# Tuning a minibinder against an Rrf2 family regulator

The starting design is a helical minibinder of 74 residues, and its target is an Rrf2 family transcriptional regulator from Chloroflexota. Nothing here is measured at the bench: the structures are modelled, and each effect is judged from a computed assessment of the interface.

Target sequence: MMKLTRGADYGILGILYLAMQPFEKVTLLHEIAESQDIPESYLAKIFQDLSKEGLVRSRRGAKGGFGLARPASEITLRQVIEALQGPISLNRCLDIREVCPHLETCAVASVLRKAQAQLLETLDAATLDVLARESLALQEGKGETA

Starting binder: SSARVEEVRRQIEEVMERYPEYFAEFRELMRSGAYRNDEELRDVLDSLLMQDYELSDADFRELIRLMDELVRLQ

Backbone model:
Amino acid sequence: MMKLTRGADYGILGILYLAMQPFEKVTLLHEIAESQDIPESYLAKIFQDLSKEGLVRSRRGAKGGFGLARPASEITLRQVIEALQGPISLNRCLDIREVCPHLETCAVASVLRKAQAQLLETLDAATLDVLARESLALQEGKGETA
Amino acid sequence: SSARVEEVRRQIEEVMERYPEYFAEFRELMRSGAYRNDEELRDVLDSLLMQDYELSDADFRELIRLMDELVRLQ
Repeated sequence: MMKLTRGADYGILGILYLAMQPFEKVTLLHEIAESQDIPESYLAKIFQDLSKEGLVRSRRGAKGGFGLARPASEITLRQVIEALQGPISLNRCLDIREVCPHLETCAVASVLRKAQAQLLETLDAATLDVLARESLALQEGKGETA
Repeated sequence: SSARVEEVRRQIEEVMERYPEYFAEFRELMRSGAYRNDEELRDVLDSLLMQDYELSDADFRELIRLMDELVRLQ
């Protein structure tokens, strides 16, 4: 599916917030929810999904705390999106879960495969450390222009 | 109180009426009582709302606030 779901949007906001924190910080779900204006119960369910995919990790002995499971430079936007809503595809014929009877003979499918490859390459290049740094820079630039 | 619970339920219904086709199956679930408890019903609603952006952000947040209040009252 090409559109980000509400759950995926919330998950991206949440994990990006973690990437903007010191790596060793245990960040409470409540802090993330308040900072990003996300209903906490939804964030909890979303972070369970991210944890199952090895992107975030709860701290043992800490109540409601999370951190990244891997360095932010090793987590891509593609991995986050696919953990939250499944494999990205531009068209039903390109979805690995679908079978298209015209796939081998369809010239349009060839163009869509190329476009999808470029989309995935872009999302694979977008790591959380770069996104976090860019987000912080935008916040600082906004404060300077005020 | 029972009066406040009924008022909150009415307000929930009013939000859902703004999206009648979207909530048709969920409203039938509520009416029929074919669920084990309010927690299960809430999980069904949460899953529905997370899959898309059919509701405006304002209506989404109103519905969530009302559902949270309903749980606290019961």

The binder meets the target with helix 3, helix 4 and the loop between them. On helix 3, D43 and D46 form salt bridges with target K45, and D46 also hydrogen-bonds to target Y42. Binder M50 lies against target G7 and Y42, with its backbone hydrogen-bonded to that of target R6 and G7.

In the loop, Y53 rests on target T5, R6 and D9, and the backbone of L55 hydrogen-bonds to target R6. On helix 4, D57 pairs with target R6, and R61 with target D37. Binder F60 sits among target R6, Y10, P39 and Y42, and I64 also leans on that Y42.

Each trial applies its swaps to the baseline, meaning the best design so far.

## Trial 1: I64V

The I64V variant, set against the starting design, is predicted to be a stronger binder. In helix 4, isoleucine touches only target Y42, whereas valine reaches both Y42 and P39. Valine keeps the branched hydrophobic shape with one carbon fewer, which may let the helix settle closer to the target's proline ring. I64V enters the baseline.

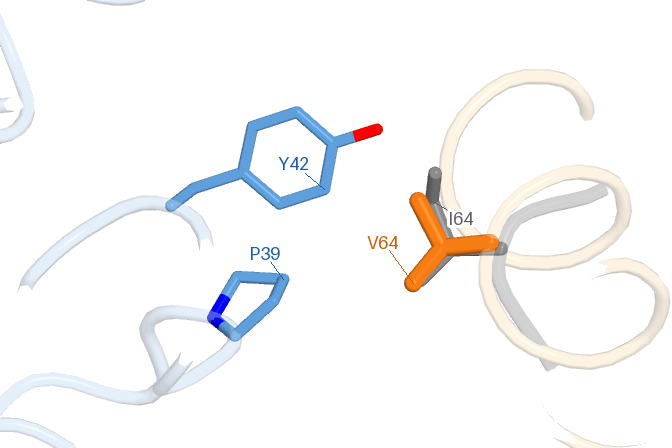
I64V beside target P39 and Y42, with the old side chain in gray, the new one in orange and target residues in blue. Throughout, dashed lines are the polar contacts of just the one model drawn; the description keeps to bonds found in a majority of the models.

## Trial 2: D43Y and F60V

With D43Y and F60V, the variant is expected to bind far less strongly than the baseline. In this baseline D43 only grazes target K45; tyrosine lies against the lysine but has no negative charge to offer it. At position 60, valine keeps target R6 and Y42 but loses the Y10 and P39 that the phenyl ring reaches. Binder M50 also slips away from target R6 and Y10. Lost charge or a poorly filled hydrophobic patch could be responsible, and neither swap is kept.

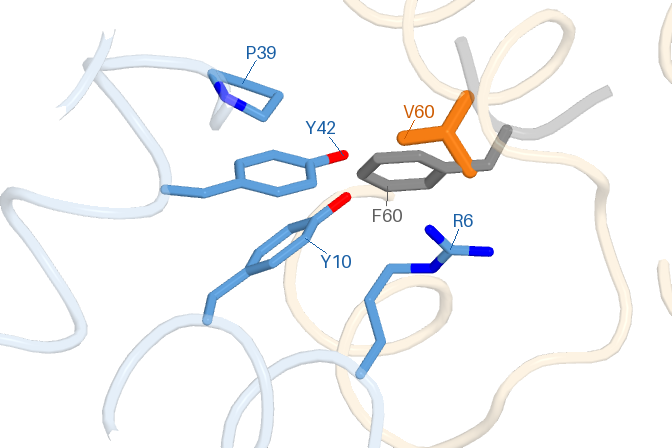
F60V with target R6, Y10, P39 and Y42.

## Trial 3: M50L and F60L

Here is what M50L and F60L do together: they leave predicted affinity about the same. Leucine at 50, in helix 3, still covers target G7, Y10 and Y42, though it gives up side-chain contact with R6 and a backbone bond to T5. Leucine at 60 loses target Y10 and P39, just as valine does, so losing those contacts need not be costly in itself. New contacts from binder D52 to target R6 and from binder R61 to target P39 may compensate. The baseline stays.

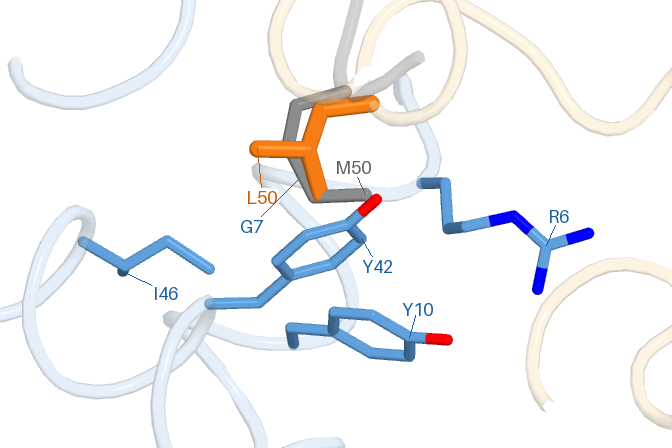
M50L with target R6, G7, Y10, Y42 and I46.

## Trial 4: D52E and Y53E

If you make D52E and Y53E, modelled binding drops sharply. The complex can no longer be placed reliably, so there are no new contacts to read. In the baseline loop, D52 merely brushes target T5 and R6, while Y53 covers them and hydrogen-bonds to target D9. Glutamate at 53 removes a ring and would bring a negative charge near that aspartate. This is a plausible penalty, but D52E may contribute too. Both swaps are dropped.

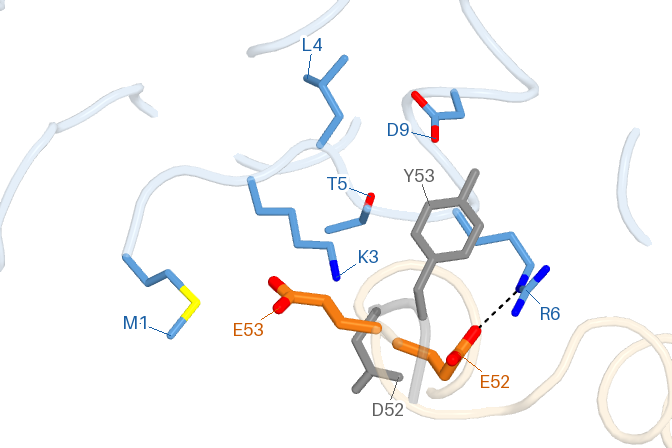
Y53E and D52E near target K3, L4, T5, R6 and D9.

## Trial 5: L55W and S56Q

With L55W and S56Q, the binder is predicted to hold the target much less firmly. Again no trustworthy arrangement of the complex emerges. In the baseline, L55 binds target R6 through its backbone, and S56 hardly meets that residue. Larger side chains might distort the loop that presents this backbone, though the contacts cannot confirm it. The baseline is unchanged.

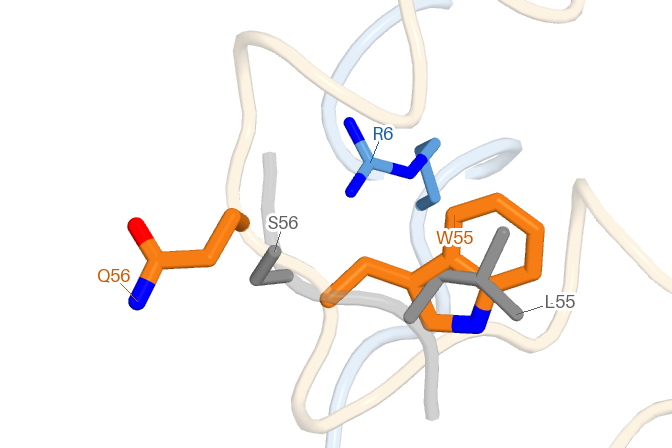
L55W and S56Q near target R6.

## Trial 6: D43E and D52E

The D43E and D52E variant, set against the baseline, is computed to be a far weaker binder. The longer glutamate at 43 makes a salt bridge with target K45, which D43 only skims here. Glutamate at 52 stays as marginal to target T5 and R6 as aspartate is. These contacts do not explain the loss, and the pair is discarded.

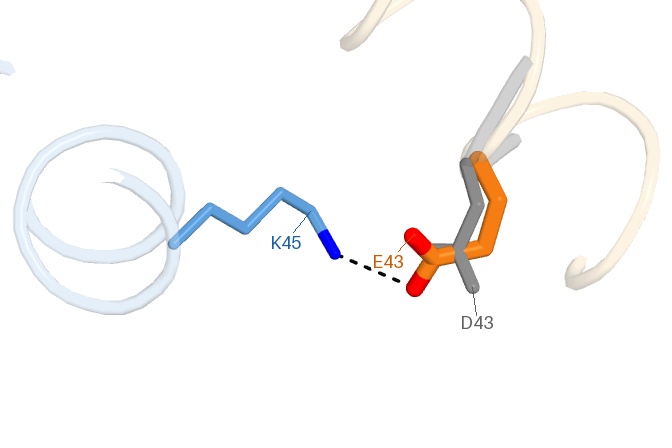
D43E with target K45.

## Trial 7: D46S and F60E

When D46S and F60E are assessed, the variant is expected to bind about as strongly as the baseline. Serine at 46, in helix 3, still touches target Y42 but loses the hydrogen bond to it. Glutamate at 60 gives up target Y10 and P39, yet forms a salt bridge with R6 and a hydrogen bond with Y42. Polar bonds may be standing in for lost hydrophobic contact, since this patch offers both kinds of partner. Neither swap is carried forward.

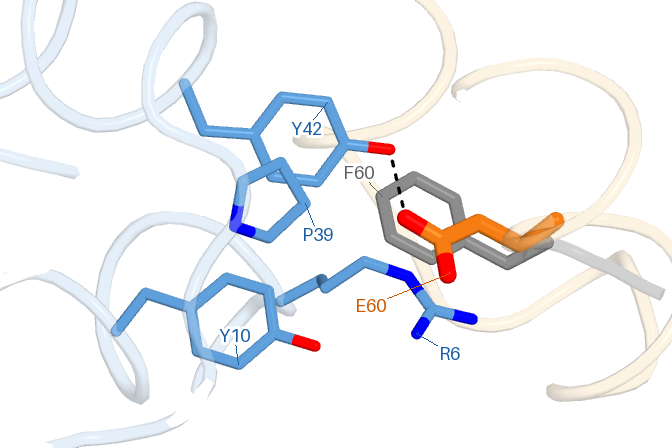
F60E with target R6, Y10, P39 and Y42.

## Trial 8: D43N and D52E

Together, D43N and D52E lower predicted affinity by a large margin. Asparagine at 43 hydrogen-bonds to target K45, glutamate at 52 makes only glancing contact with target R6, and binder M50 shifts from target R6 and Y10 toward I46.

Every variant carrying D52E has fared badly, perhaps because the shorter aspartate helps shape the loop. However, D52E always comes with another swap, and replacements of D43 have also appeared only in losing variants. The baseline keeps both aspartates.

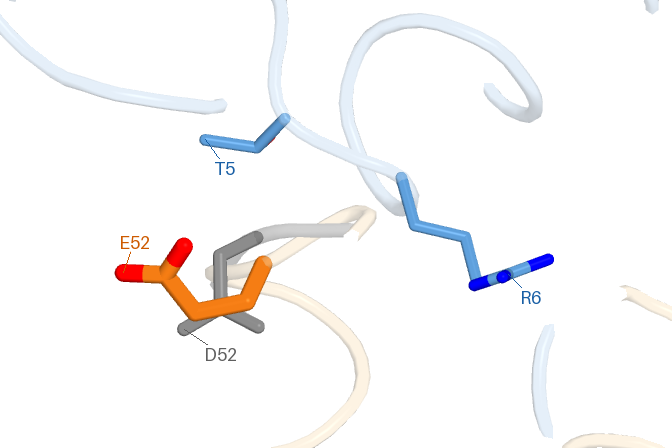
D52E with target T5 and R6.

## Trial 9: M50A

If you make M50A, modelled binding goes down. Alanine preserves the backbone bonds to target T5 and G7 and still touches Y42, but it loses methionine's side-chain contact with R6, G7 and Y10. Binder D46 and V64 also lose interactions with target Y42. Given that leucine is tolerated in trial 3, the position seems to need hydrophobic bulk more than sulfur specifically. M50 stays.

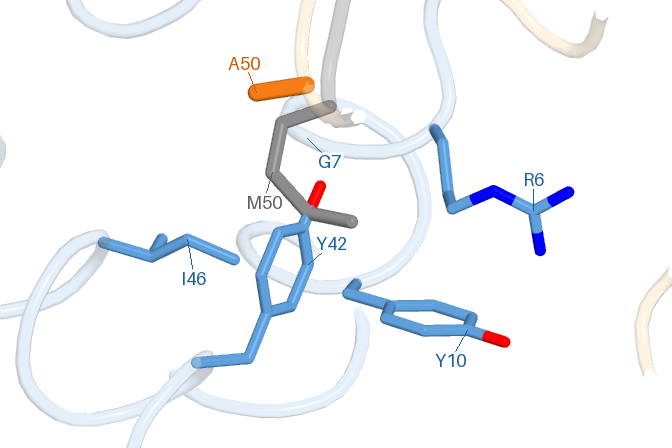
M50A with target R6, G7, Y10, Y42 and I46.

## Trial 10: Y53W and V64A

With Y53W and V64A, the binder is predicted to hold the target more firmly. Tryptophan keeps tyrosine's contacts with target T5, R6 and D9 and extends to K3. It trades the hydrogen bond to target D9 for one to the backbone of target L4. A broad ring with an NH donor seems well suited to this stretch near the target's N-terminus. Alanine at 64 still touches target P39 and Y42. The visible gains are at 53, although the swaps are not tested separately. Both join the baseline.

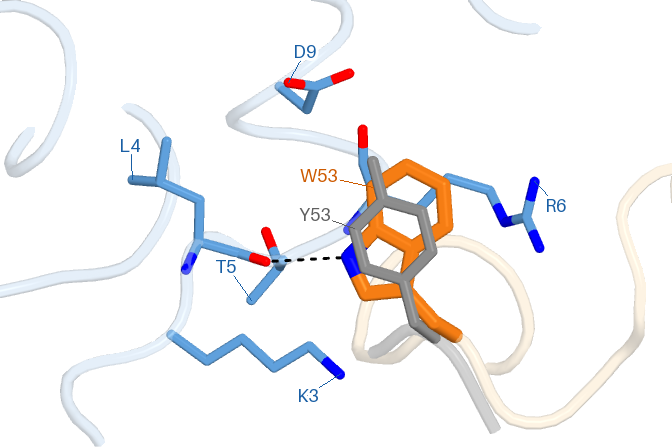
Y53W with target K3, L4, T5, R6 and D9.

## Trial 11: A3P and D46Q

The A3P and D46Q variant, set against the baseline, is computed to be a stronger binder. Position 3, in helix 1, has no lasting contact with the target as either residue. At 46, glutamine gives up the salt bridge to target K45 and the hydrogen bond to Y42 while staying against both. Its longer, neutral side chain hydrogen-bonds to target S41 and its backbone. Binder L49 and M50 also gain contacts, suggesting a better-seated helix 3, though an indirect effect of the proline cannot be excluded. Both swaps are kept.

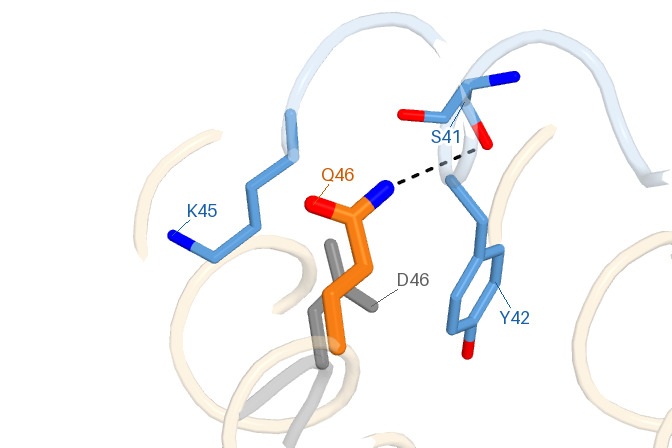
D46Q with target S41, Y42 and K45.

## Trial 12: Q46L and A64V

Assessed with Q46L and A64V, the variant is expected to bind more strongly than the baseline. Leucine loses glutamine's hydrogen bonds but nestles against target S41, Y42 and K45. A tyrosine ring and the carbon stem of a lysine can make a good seat for a nonpolar group, so polar bonds appear dispensable here. The restored valine at 64 touches target P39 but not Y42, and binder D43 now lies against target K45. The credit cannot be divided, and both swaps enter the baseline.

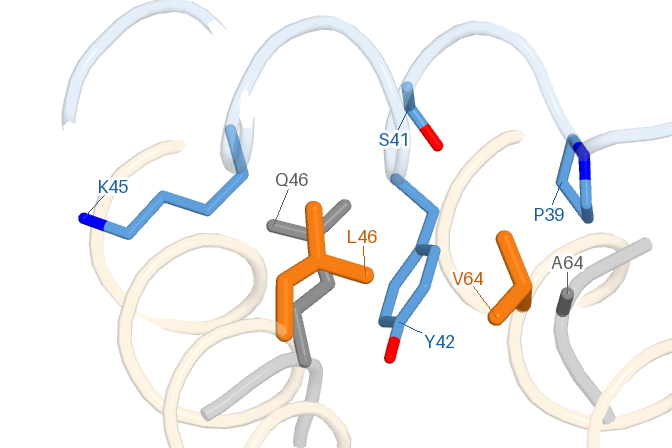
Q46L and A64V with target P39, S41, Y42 and K45.

## Trial 13: L49W and V64I

L49W and V64I together lower predicted affinity steeply. In helix 3, L49 binds target Y42 through its backbone. Tryptophan keeps that bond and adds side-chain contact, while isoleucine at 64 also reaches target Y42 in addition to P39. However, binder M50 loses its backbone bond to target G7, and D43 loses close contact with target K45. Extra bulk around the tyrosine may push helix 3 out of place, and trial 1 already favors valine over isoleucine. Neither swap is kept.

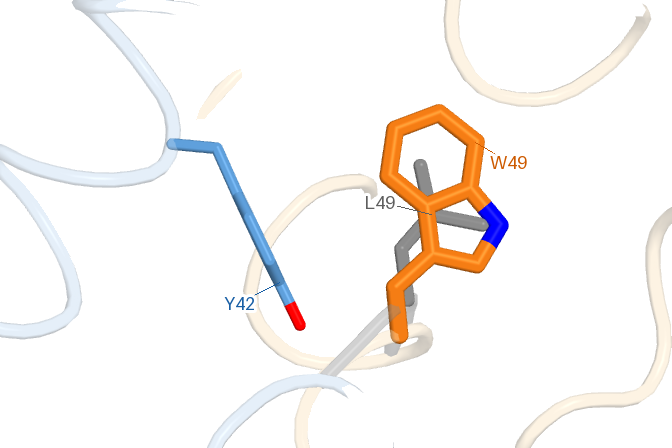
L49W with target Y42.

## Trial 14: L49E and R61Q

If you make L49E and R61Q, modelled binding falls a long way. Glutamate at 49 keeps the backbone bond to target Y42 and adds a salt bridge with target R6. In helix 4, glutamine at 61 retains the bond to the backbone of target D37 and touches P39, but cannot pair with the aspartate's charge as arginine does. The new salt bridge may not make up for the lost one, or removing leucine may unsettle the binder itself. The baseline stands.

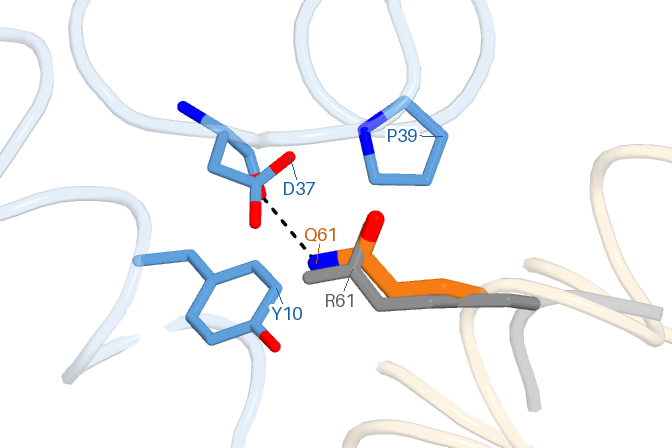
R61Q with target Y10, D37 and P39.

## Trial 15: L49Y

With L49Y alone, the binder is predicted to hold the target far less firmly. Tyrosine makes no persistent target contact, and even the backbone bond to target Y42 disappears. Along helix 3, binder D43, L46 and M50 lose contacts with target K45, S41 and T5, respectively. Since tryptophan and glutamate also appear in much poorer variants, leucine probably helps position this helix. L49 stays.

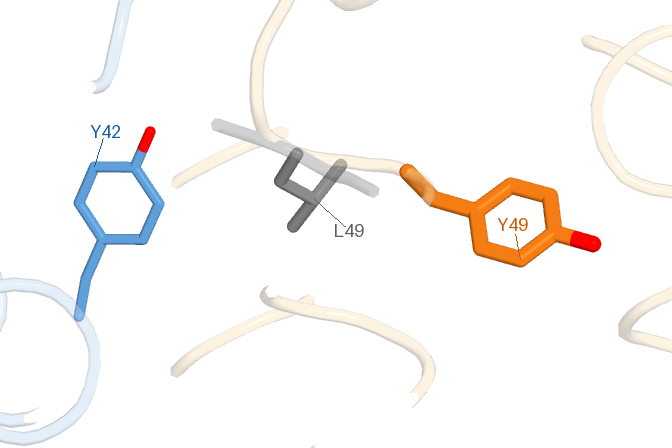
L49Y with target Y42.

## Trial 16: D57R

The D57R variant, set against the baseline, is computed to be a much weaker binder. In helix 4, D57 forms a salt bridge with target R6 and a hydrogen bond with target Y10. Arginine loses both and pairs with target D37 instead. Binder W53 also loses its hold on target R6 and the L4 backbone. The aspartate likely steadies target R6 for neighboring binder residues, a job that a positive charge cannot do. D57 is retained.

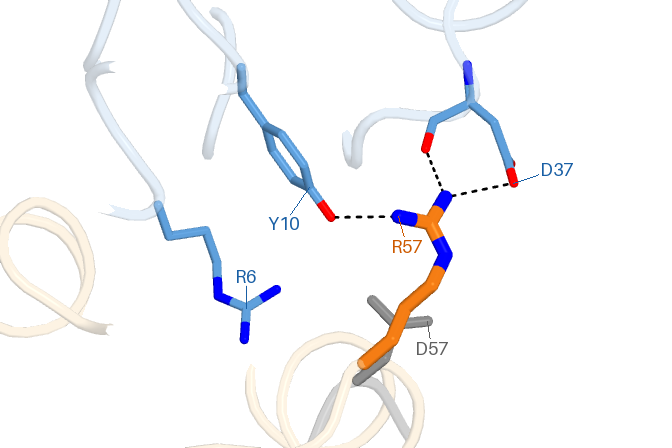
D57R with target R6, Y10 and D37.

## Trial 17: D52Y and W53R

For D52Y and W53R, the variant is expected to bind less strongly than the baseline. Tyrosine at 52 finds no stable partner on the target. Tryptophan at 53 spans target K3, T5, R6, D9 and Y10 and bonds to the L4 backbone, whereas arginine touches only T5 and forms no salt bridge with D9. Losing the ring is a likely cause, though the change at 52 may matter too. Both swaps are dropped.

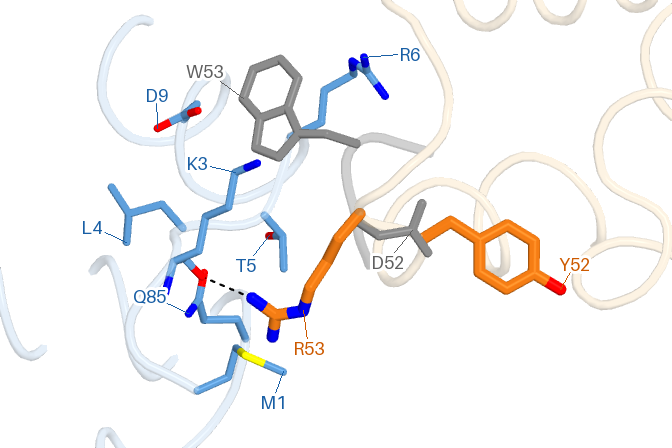
W53R and D52Y near target K3, L4, T5, R6 and D9.

## The final design

The best design is the baseline from trial 12, which differs from the start by A3P, D46L, Y53W and I64V. It is predicted to bind far better than the starting design, with a confidently modelled interface.

Final binder: SSPRVEEVRRQIEEVMERYPEYFAEFRELMRSGAYRNDEELRDVLLSLLMQDWELSDADFRELVRLMDELVRLQ

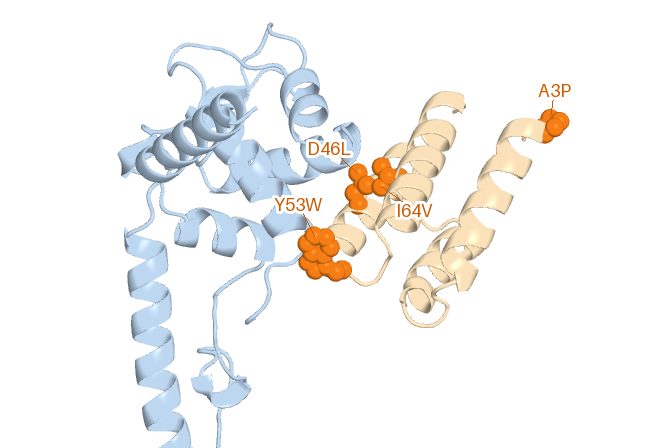
The whole final complex, with the target in pale blue, the binder in pale orange and side chains that differ from the start as orange spheres.

## What this target wants from a binder

The predictions favor hydrophobic side chains around target Y42: leucine at binder position 46, a sizeable residue such as methionine at 50, and a compact valine at 64 against target P39. Phenylalanine at 60 spans target R6, Y10, P39 and Y42, although leucine and glutamate are each tolerated alongside another swap. At 53, the favored residue is tryptophan, which covers the target's N-terminal stretch and bonds to its backbone.

Charged pairs frame this core, with binder D57 meeting target R6, R61 meeting target D37, and D43 meeting target K45. The evidence is most direct for D57. Backbone bonds from binder L49, M50 and L55 complete the interface.

The predictions argue against shrinking position 50 to alanine, reversing the charge at 57, replacing L49 and returning to isoleucine at 64. Less certainly, because the swaps come in pairs, they also disfavor a charged residue at 53 and changes to D43, D52, L55, S56 or R61. An added salt bridge does not by itself signal better predicted binding, so the favored designs are those that keep the surrounding contacts in place.